# Substitutions in a minibinder against a winged helix-turn-helix protein

The target was a winged helix-turn-helix domain-containing protein from *Halalkalirubrum salinum*.

Target sequence: MASRPRSLADTGARDPDTATQQVFDALADTDSRLILGATETAMTAAEIAEACSIPLSTTYRKIDRLVETPLLEERTRFDADGDHCSEYVASVESLSIEFDTSGAAVELEMNGADSLAGLLGGPAAASAD

Starting binder sequence: NSKITITLSQKFLKKLAKADKKEAKKFLLKLIDKYIKFLKKKAKELEKEYKKGNKSKFSPEEYKKLKKNVKKYEKIREKLLKNN

Predicted complex (target, then binder):
């Protein structure tokens, strides 16, 4: 398997419960929810700011917090000139929080592909669509 | 079982993105309350087994972690309630 589920440990957090608190804080924040809802496809910070009507400086602050969580993924886009920029996407099929007596761990189920096929053809291939 | 899993689908995450602050807070409180309830239940199960004399099933460190986690998540809950 070339990729693995992302977890809160992958965000560099020392305490898994701190990383889980960051997820709850992000979901409680209106701007963060707008960003997550807009980034169904990869977008640059400028595109996010425009789409969400959030000032660019605020957008960068929210993105910095969100990428510390599994809710938002940062990707590098390369153009034809070899320049690159960061893009951000909330392209998870589901986010599972597994709680045990020691704390919480957040697991990510990636869409079957980074594509509409993954969104349209997920469990629907076996279920009553 | 020693675990509970709460799964948030992409469709639900999209609905949460469109929710107003009050609706989002209500949902998040439900998730936190579910986990606090789970932790408190496990702690009571350990207390009950200890009182019955089944001390081989009681780990003082596990019990301490349960109580610590209850306090931690109750603070997260309070923080969400104060964010009006």
């Amino acid at each position: 398997m070339a990729s693995r589920p992302r977890s809160l440990a992958d965000t560099g957090a020392r305490d898994p419960d701190t990383a889980t608190q960051q997820v709850f804080d992000a979901l409680a924040d209106t701007d963060s929810r707008l960003i997550l809802g807009a980034t169904e496809t990869a977008m640059t910070a400028a595109e996010i700011a425009e789409a969400c009507s959030i000032p660019l400086s605020t957008t960068y602050r929210k993105i910095d917090r969100l990428v510390e969580t599994p809710l938002l993924e940062e990707r590098t886009r390369f153009d034809a000139d070899g320049d690159h920029c960061s893009e951000y996407v909330a392209s998870v099929e589901s986010l599972s929080i597994e709680f045990d007596t020691s704390g919480a761990a957040v697991e990510l189920e990636m869409n079957g592909a980074d594509s509409l096929a993954g969104l349209l053809g997920g469990p629907a291939a076996a279920s009553a669509d | 079982n020693s675990k509970i899993t709460i799964t948030l689908s992409q469709k639900f995450l999209k609905k949460l993105a469109k929710a107003d602050k009050k609706e989002a807070k209500k949902f998040l409180l439900k998730l936190i309350d579910k986990y606090i309830k789970f932790l408190k239940k496990k702690a009571k199960e350990l207390e009950k087994e200890y009182k019955k004399g089944n001390k081989s099933k009681f780990s003082p460190e596990e019990y301490k972690k349960l109580k610590k986690n209850v306090k931690k998540y109750e603070k997260i809950r309070e923080k969400l309630l104060k964010n009006n």

All structures and changes in binding were predicted by computation, and none was confirmed by measurement.

## 1. Ile4→Leu

Binder strand residue Ile4 formed a backbone hydrogen bond with target Phe99. There was reason to expect that Ile4→Leu left binding about the same, so the starting design remained the running best. Leucine kept the bond, which needs no particular side chain, and added packing against Phe99.

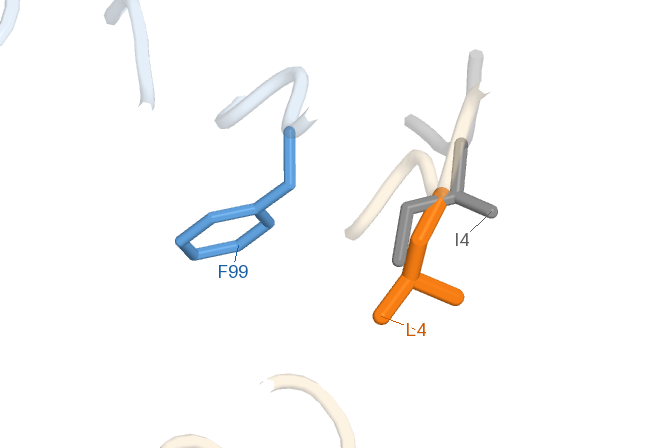
Ile4→Leu beside target Phe99, with the old side chain gray, the new one orange and the target blue. Here and below, any dashes link polar atoms that lie close in one sampled model; the description keeps to bonds found in a majority of the models.

## 2. Lys65→Gln, Leu66→Ile and Ile76→Leu

In the binder's third helix, Lys65 grazed target Thr101, Leu66 packed against it, and Ile76 rested on target Gln21. The variant was predicted to be beneficial and became the running best. Gln65 and Ile66 made similar contacts to before, whereas Leu76 met target Phe24. This hydrophobic pairing may have helped, although no substitution was tested alone.

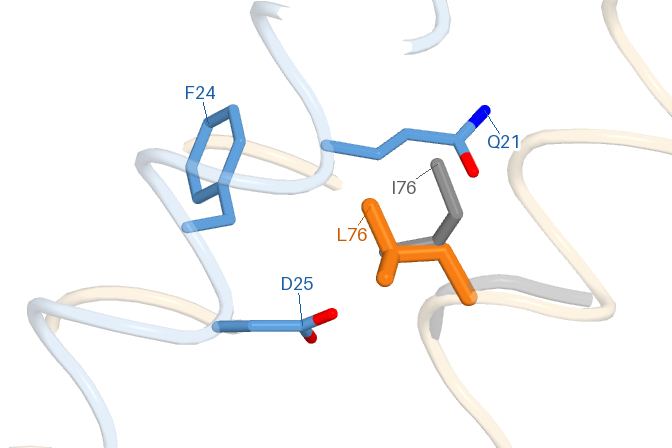
Ile76→Leu with target Gln21, Phe24 and Asp25.

## 3. Lys3→Leu, Ala24→Met and Tyr73→Leu

Near the binder's N-terminus, Lys3 formed a salt bridge with target Glu98. Second-helix Ala24 touched target Arg33, and third-helix Tyr73 hydrogen-bonded to target Asp17. The variant was expected to bind far more weakly than the running best and was discarded. It could not be placed reliably on the target, so lost polar contacts and crowding both remained possible causes.

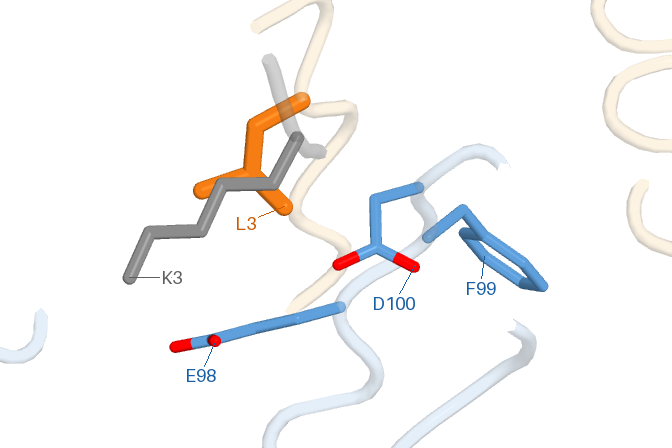
Lys3→Leu with target Glu98, Phe99 and Asp100.

## 4. Ala24→Leu and Leu76→Ile

Binder Ala24 lay against target Arg33, and binder Leu76 against target Phe24. Predicted binding after these substitutions was greatly reduced, and neither was kept. No dependable binding arrangement emerged. Both variants that enlarged Ala24 fared badly, suggesting limited room there, but both carried other changes.

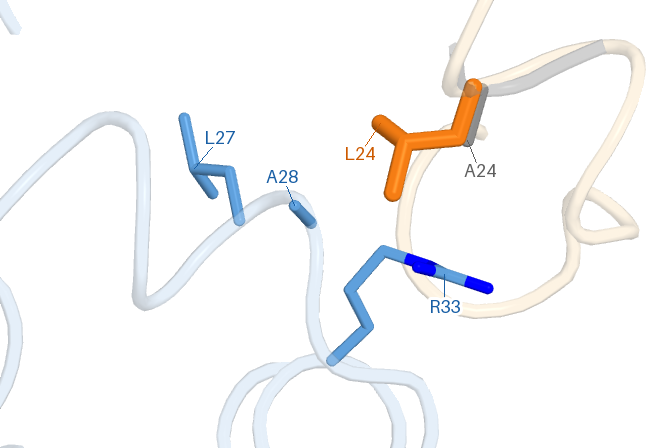
Ala24→Leu with target Leu27, Ala28 and Arg33.

## 5. Asp20→Leu

Asp20, in the loop between the binder's first two helices, only brushed target Arg33. There was reason to expect weaker binding from Asp20→Leu, which was rejected. The variant's position on the target was uncertain. So faint a contact explained little, though aspartate may have supported the loop's shape.

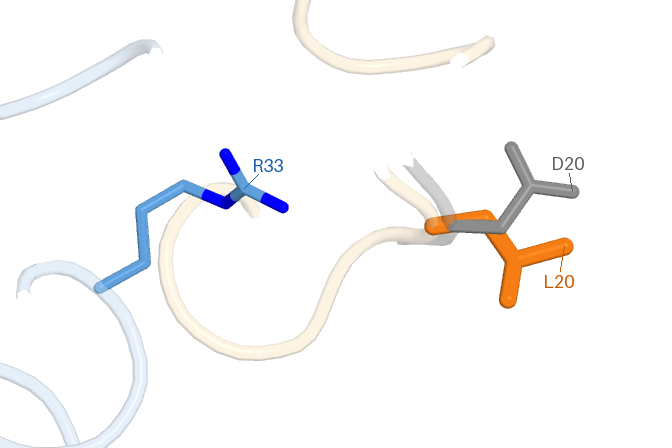
Asp20→Leu near target Arg33, with the variant superimposed on the earlier design's pose.

## 6. Asn69→Glu and Lys72→Arg

In the binder's third helix, Asn69 hydrogen-bonded to the backbone of target Thr101 and Ser102, while Lys72 formed a salt bridge with target Asp17. The computed verdict was detrimental, and the pair was dropped. Arg72 kept the bridge and bonded to target Gln21, but Glu69 lost the backbone bonds and brought negative charge near Asp17, plausibly the costlier change.

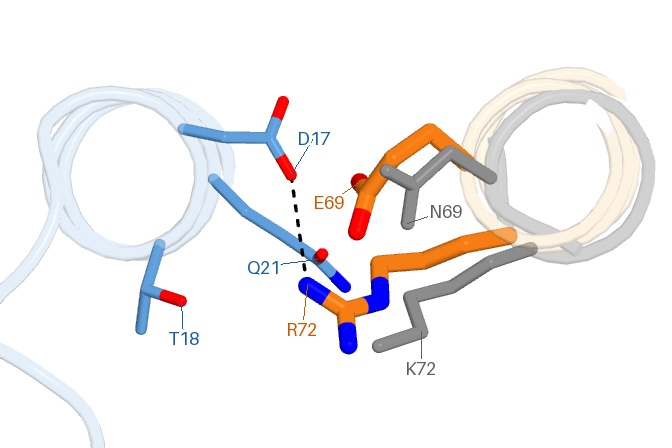
Asn69→Glu and Lys72→Arg with target Asp17, Thr18 and Gln21, the old binder superimposed on the new pose.

## 7. Ser2→Glu

Ser2, at the binder's N-terminal end, had only glancing contact with target Phe99 and Asp100. The variant was expected to bind about as tightly as the running best and was not adopted. Glutamate remained equally peripheral, which probably explained the indifference.

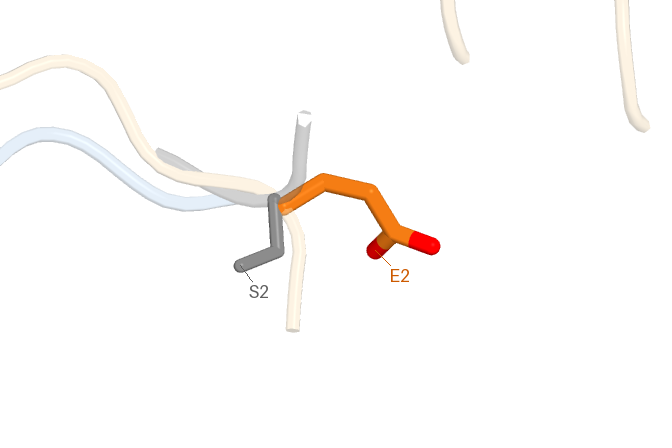
Ser2→Glu, with no target residue near enough to draw.

## 8. Ala19→Gly

Binder loop residue Ala19 hydrogen-bonded through its backbone to target Arg33. Modelled binding after Ala19→Gly was reduced, so alanine stayed. Glycine made no lasting contact, and packing was lost between binder Leu16 and target Leu27, and between binder Leu28 and target Phe24. A more flexible loop may have loosened both flanking helices.

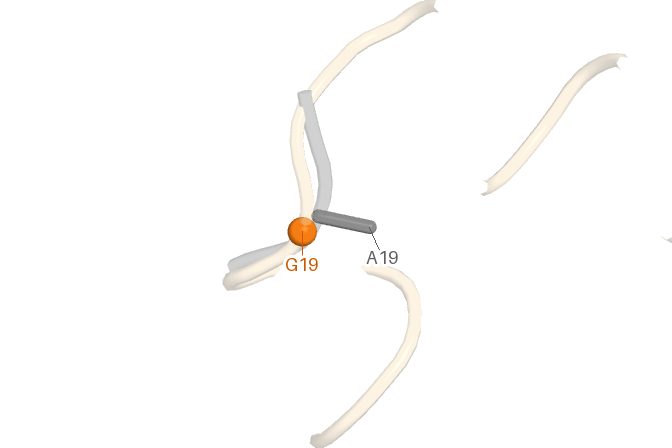
Ala19→Gly, with no target residue within drawing range.

## 9. Leu16→His, Leu28→Val and Lys72→Glu

The binder's first-helix Leu16 contacted target Leu27 and Arg33, its second-helix Leu28 covered target Phe24, Leu27 and Ala28, and its Lys72 paired with target Asp17. There was reason to expect neither stronger nor weaker binding, and the running best stood. Val28 preserved the packing, His16 added a hydrogen bond to the backbone of target Leu27, and Glu72 faced a like charge in Asp17. Gains may have offset the lost salt bridge.

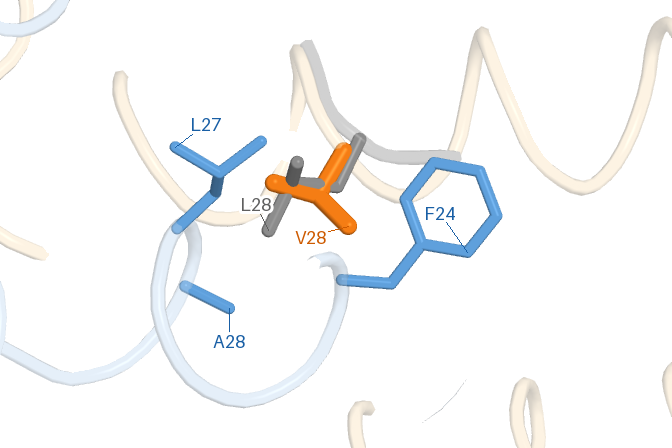
Leu28→Val with target Phe24, Leu27 and Ala28.

## 10. Ile4→Leu, Ile6→His and Leu80→Val

Binder strand residues Ile4 and Ile6 made backbone bonds with target Phe99 and Ile97 respectively, and Ile6 also leaned on Phe99. Third-helix Leu80 skimmed target Ala28. The substitutions were predicted to be inconsequential and were set aside. Both bonds survived, Val80 stayed marginal, and Leu4 gained the Phe99 packing that His6 lost, perhaps compensating.

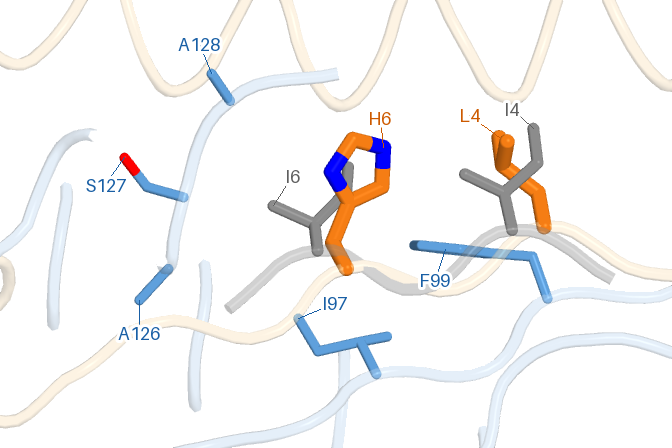
Ile6→His and Ile4→Leu with target residues including Ile97 and Phe99.

## 11. Tyr73→Trp

Tyr73, in the binder's third helix, touched and hydrogen-bonded to target Asp17. The variant was expected to bind far more tightly than the running best and replaced it. Tryptophan retained those contacts and also reached target Thr20, Gln21, Phe24, Phe99 and Ala104. Its larger ring apparently filled space between the target's helix and strands while still offering a hydrogen-bond donor.

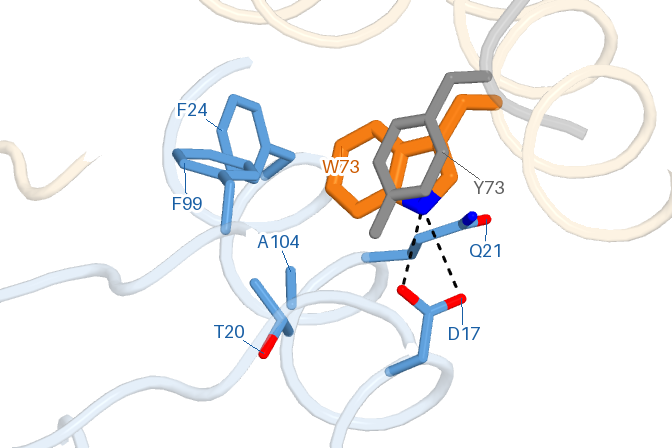
Tyr73→Trp among target Asp17, Thr20, Gln21, Phe24, Phe99 and Ala104.

## 12. Ala17→Leu

Ala17, in the binder's first helix, scarcely reached target Arg33, Leu34 and Gly37. Predicted binding after Ala17→Leu was improved, and the substitution was carried forward. Leucine packed against target Arg33 and Leu36, and binder Leu13 gained contact with target Leu95. The longer nonpolar side chain probably closed a gap.

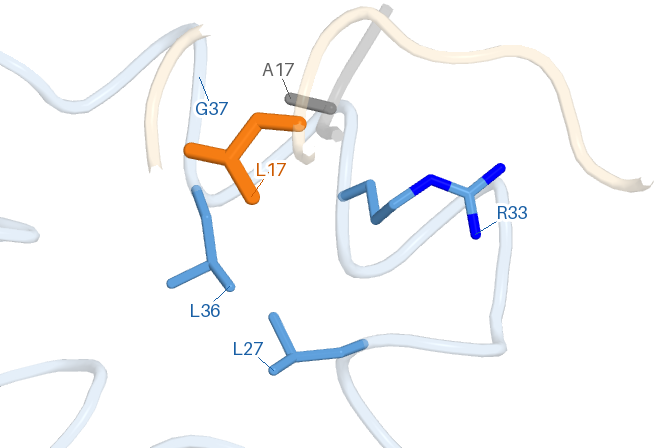
Ala17→Leu with target Leu27, Arg33, Leu36 and Gly37.

## 13. Thr5→Arg and Leu8→Ile

On the binder's strand, Thr5 touched target Glu98, and Leu8 held target Leu95 through packing and a backbone bond. There was reason to expect essentially unchanged binding, and neither substitution was retained. Ile8 kept both interactions and Arg5 formed a salt bridge with Glu98, but binder Leu13 lost its packing against target Ser94 and Leu95, possibly cancelling any benefit.

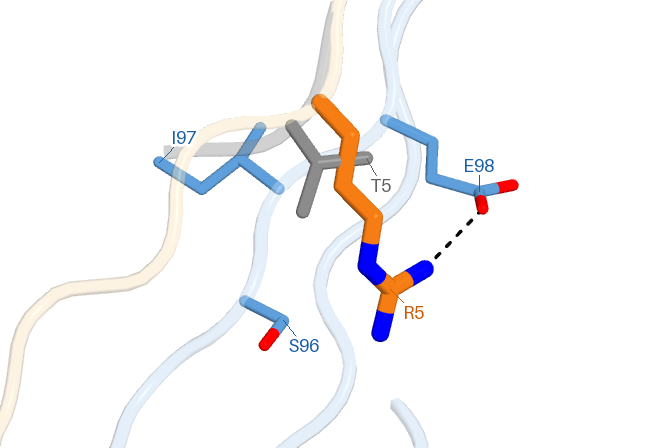
Thr5→Arg with target Ser96, Ile97 and Glu98.

## 14. Leu28→Lys

Leu28, in the binder's second helix, sat on the hydrophobic patch of target Phe24, Leu27 and Ala28. The computed verdict was strongly detrimental, and leucine was kept. Lysine left the patch for a salt bridge with target Asp25, and binder Ile32 lost contact with Phe24. The charge pair evidently could not replace nonpolar packing, which valine had preserved in variant 9.

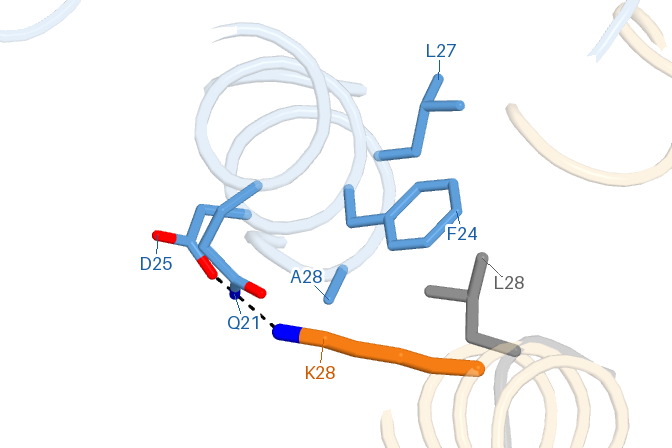
Leu28→Lys with target Gln21, Phe24, Asp25, Leu27 and Ala28.

## 15. Leu8→Glu and Tyr35→Arg

Binder Leu8 paired with target Leu95, while second-helix Tyr35 packed against target Phe99 and Gly103 and bonded to the nearby backbone. The variant was expected to bind much more weakly than the running best and was rejected. Arg35 kept those contacts and added a salt bridge to target Asp17, but Glu8 disengaged, and binder Thr7 and Gln10 lost hydrogen bonds to the target. Disrupted strand pairing was the likelier cause, though it was not isolated.

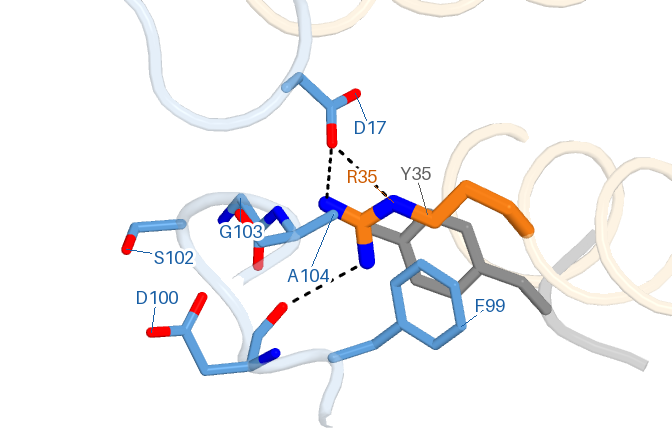
Tyr35→Arg with target residues including Asp17, Phe99, Asp100 and Gly103.

## 16. Leu13→Gln and Leu39→Glu

The binder's first-helix Leu13 rested on target Ser94 and Leu95, and its second-helix Leu39 on target Thr101. Modelled binding after these substitutions was sharply reduced, and both were discarded. No trustworthy complex was obtained. Either polar replacement could have disturbed the interface or the binder's own fold.

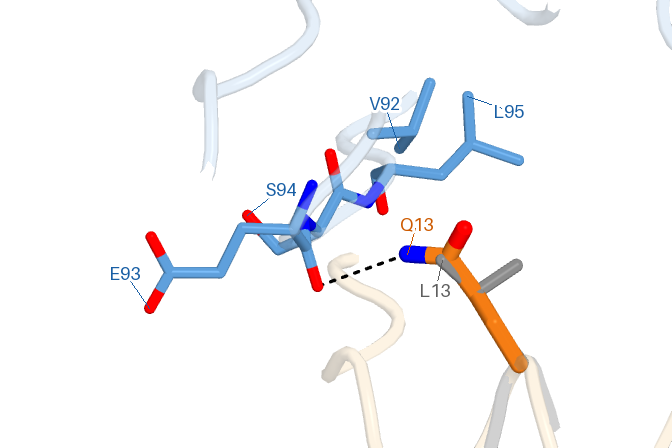
Leu13→Gln with target Val92, Glu93, Ser94 and Leu95.

## 17. Ile6→Val and Lys79→Arg

Binder Ile6 bonded to the backbone of target Ile97 and touched target Phe99, while third-helix Lys79 formed a salt bridge with target Asp25. There was reason to expect stronger binding, and the variant became the running best. Val6 kept the bond and Arg79 the bridge, but both lost packing, so the contacts did not explain the gain.

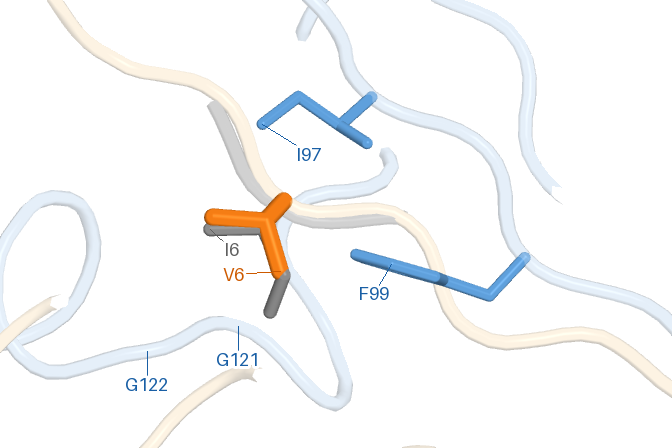
Ile6→Val with target residues including Ile97 and Phe99, the old binder superimposed on the new pose.

## 18. Leu17→Met

Leu17, in the binder's first helix, lay against target Arg33 and Leu36. Leu17→Met was predicted to be inconsequential and was not adopted. Methionine kept both contacts and added target Gly37, suggesting that either nonpolar side chain filled the site adequately.

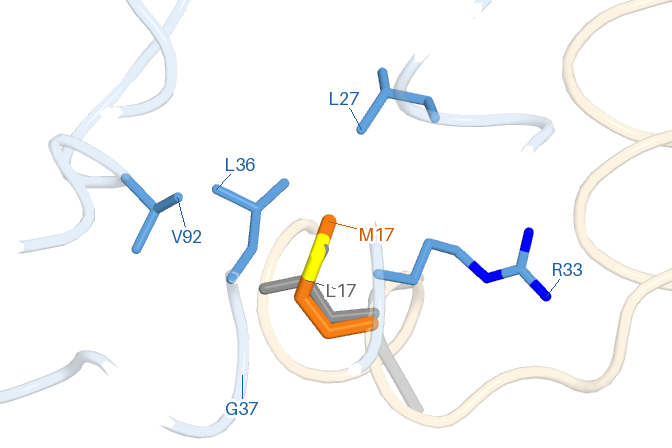
Leu17→Met with target Leu27, Arg33, Leu36, Gly37 and Val92.

## The final design and the target's preferences

Variant 17 was the best overall and was predicted to bind far better than the starting design. It carried Ile6→Val, Ala17→Leu, Lys65→Gln, Leu66→Ile, Tyr73→Trp, Ile76→Leu and Lys79→Arg.

Final binder sequence: NSKITVTLSQKFLKKLLKADKKEAKKFLLKLIDKYIKFLKKKAKELEKEYKKGNKSKFSPEEYKQIKKNVKKWEKLRERLLKNN

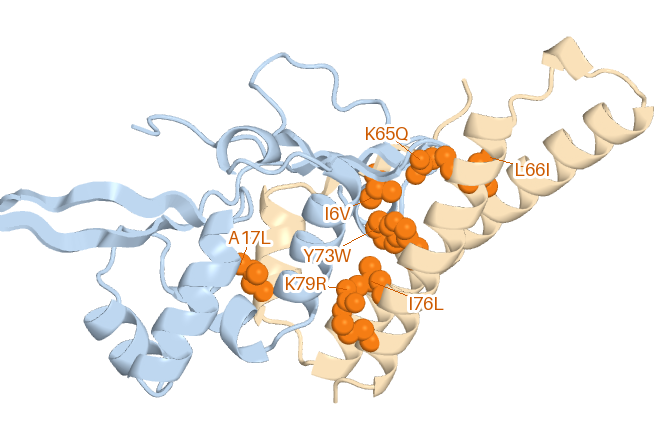
The final complex, with the target pale blue, the binder pale orange and the substituted side chains as orange spheres.

The predictions favored hydrophobic coverage of target Phe24 and its surroundings. The clearest preferences were tryptophan at binder position 73, combining broad packing with a hydrogen bond, and an aliphatic side chain at position 28, joined on Phe24 by binder Leu31, Ile32 and Leu76. Leucine or methionine at binder position 17 extended the coverage to target Arg33 and Leu36.

The favored designs also paired the backbone of binder positions 4, 6 and 8 with the target's strand, tolerating several side chains while that pairing held. Binder Tyr35 and Asn69 hydrogen-bonded to the target backbone from Asp100 to Gly103. Basic residues at binder positions 3, 72 and 79 met target carboxylates, although added salt bridges did not reliably help.

The predictions argued against lysine at binder position 28, glycine at 19 and leucine at 20. Less certainly, because the substitutions came in combination, they disfavored bulk at 24, an acid at 69, and polar or charged replacements for the leucines at 8, 13 and 39.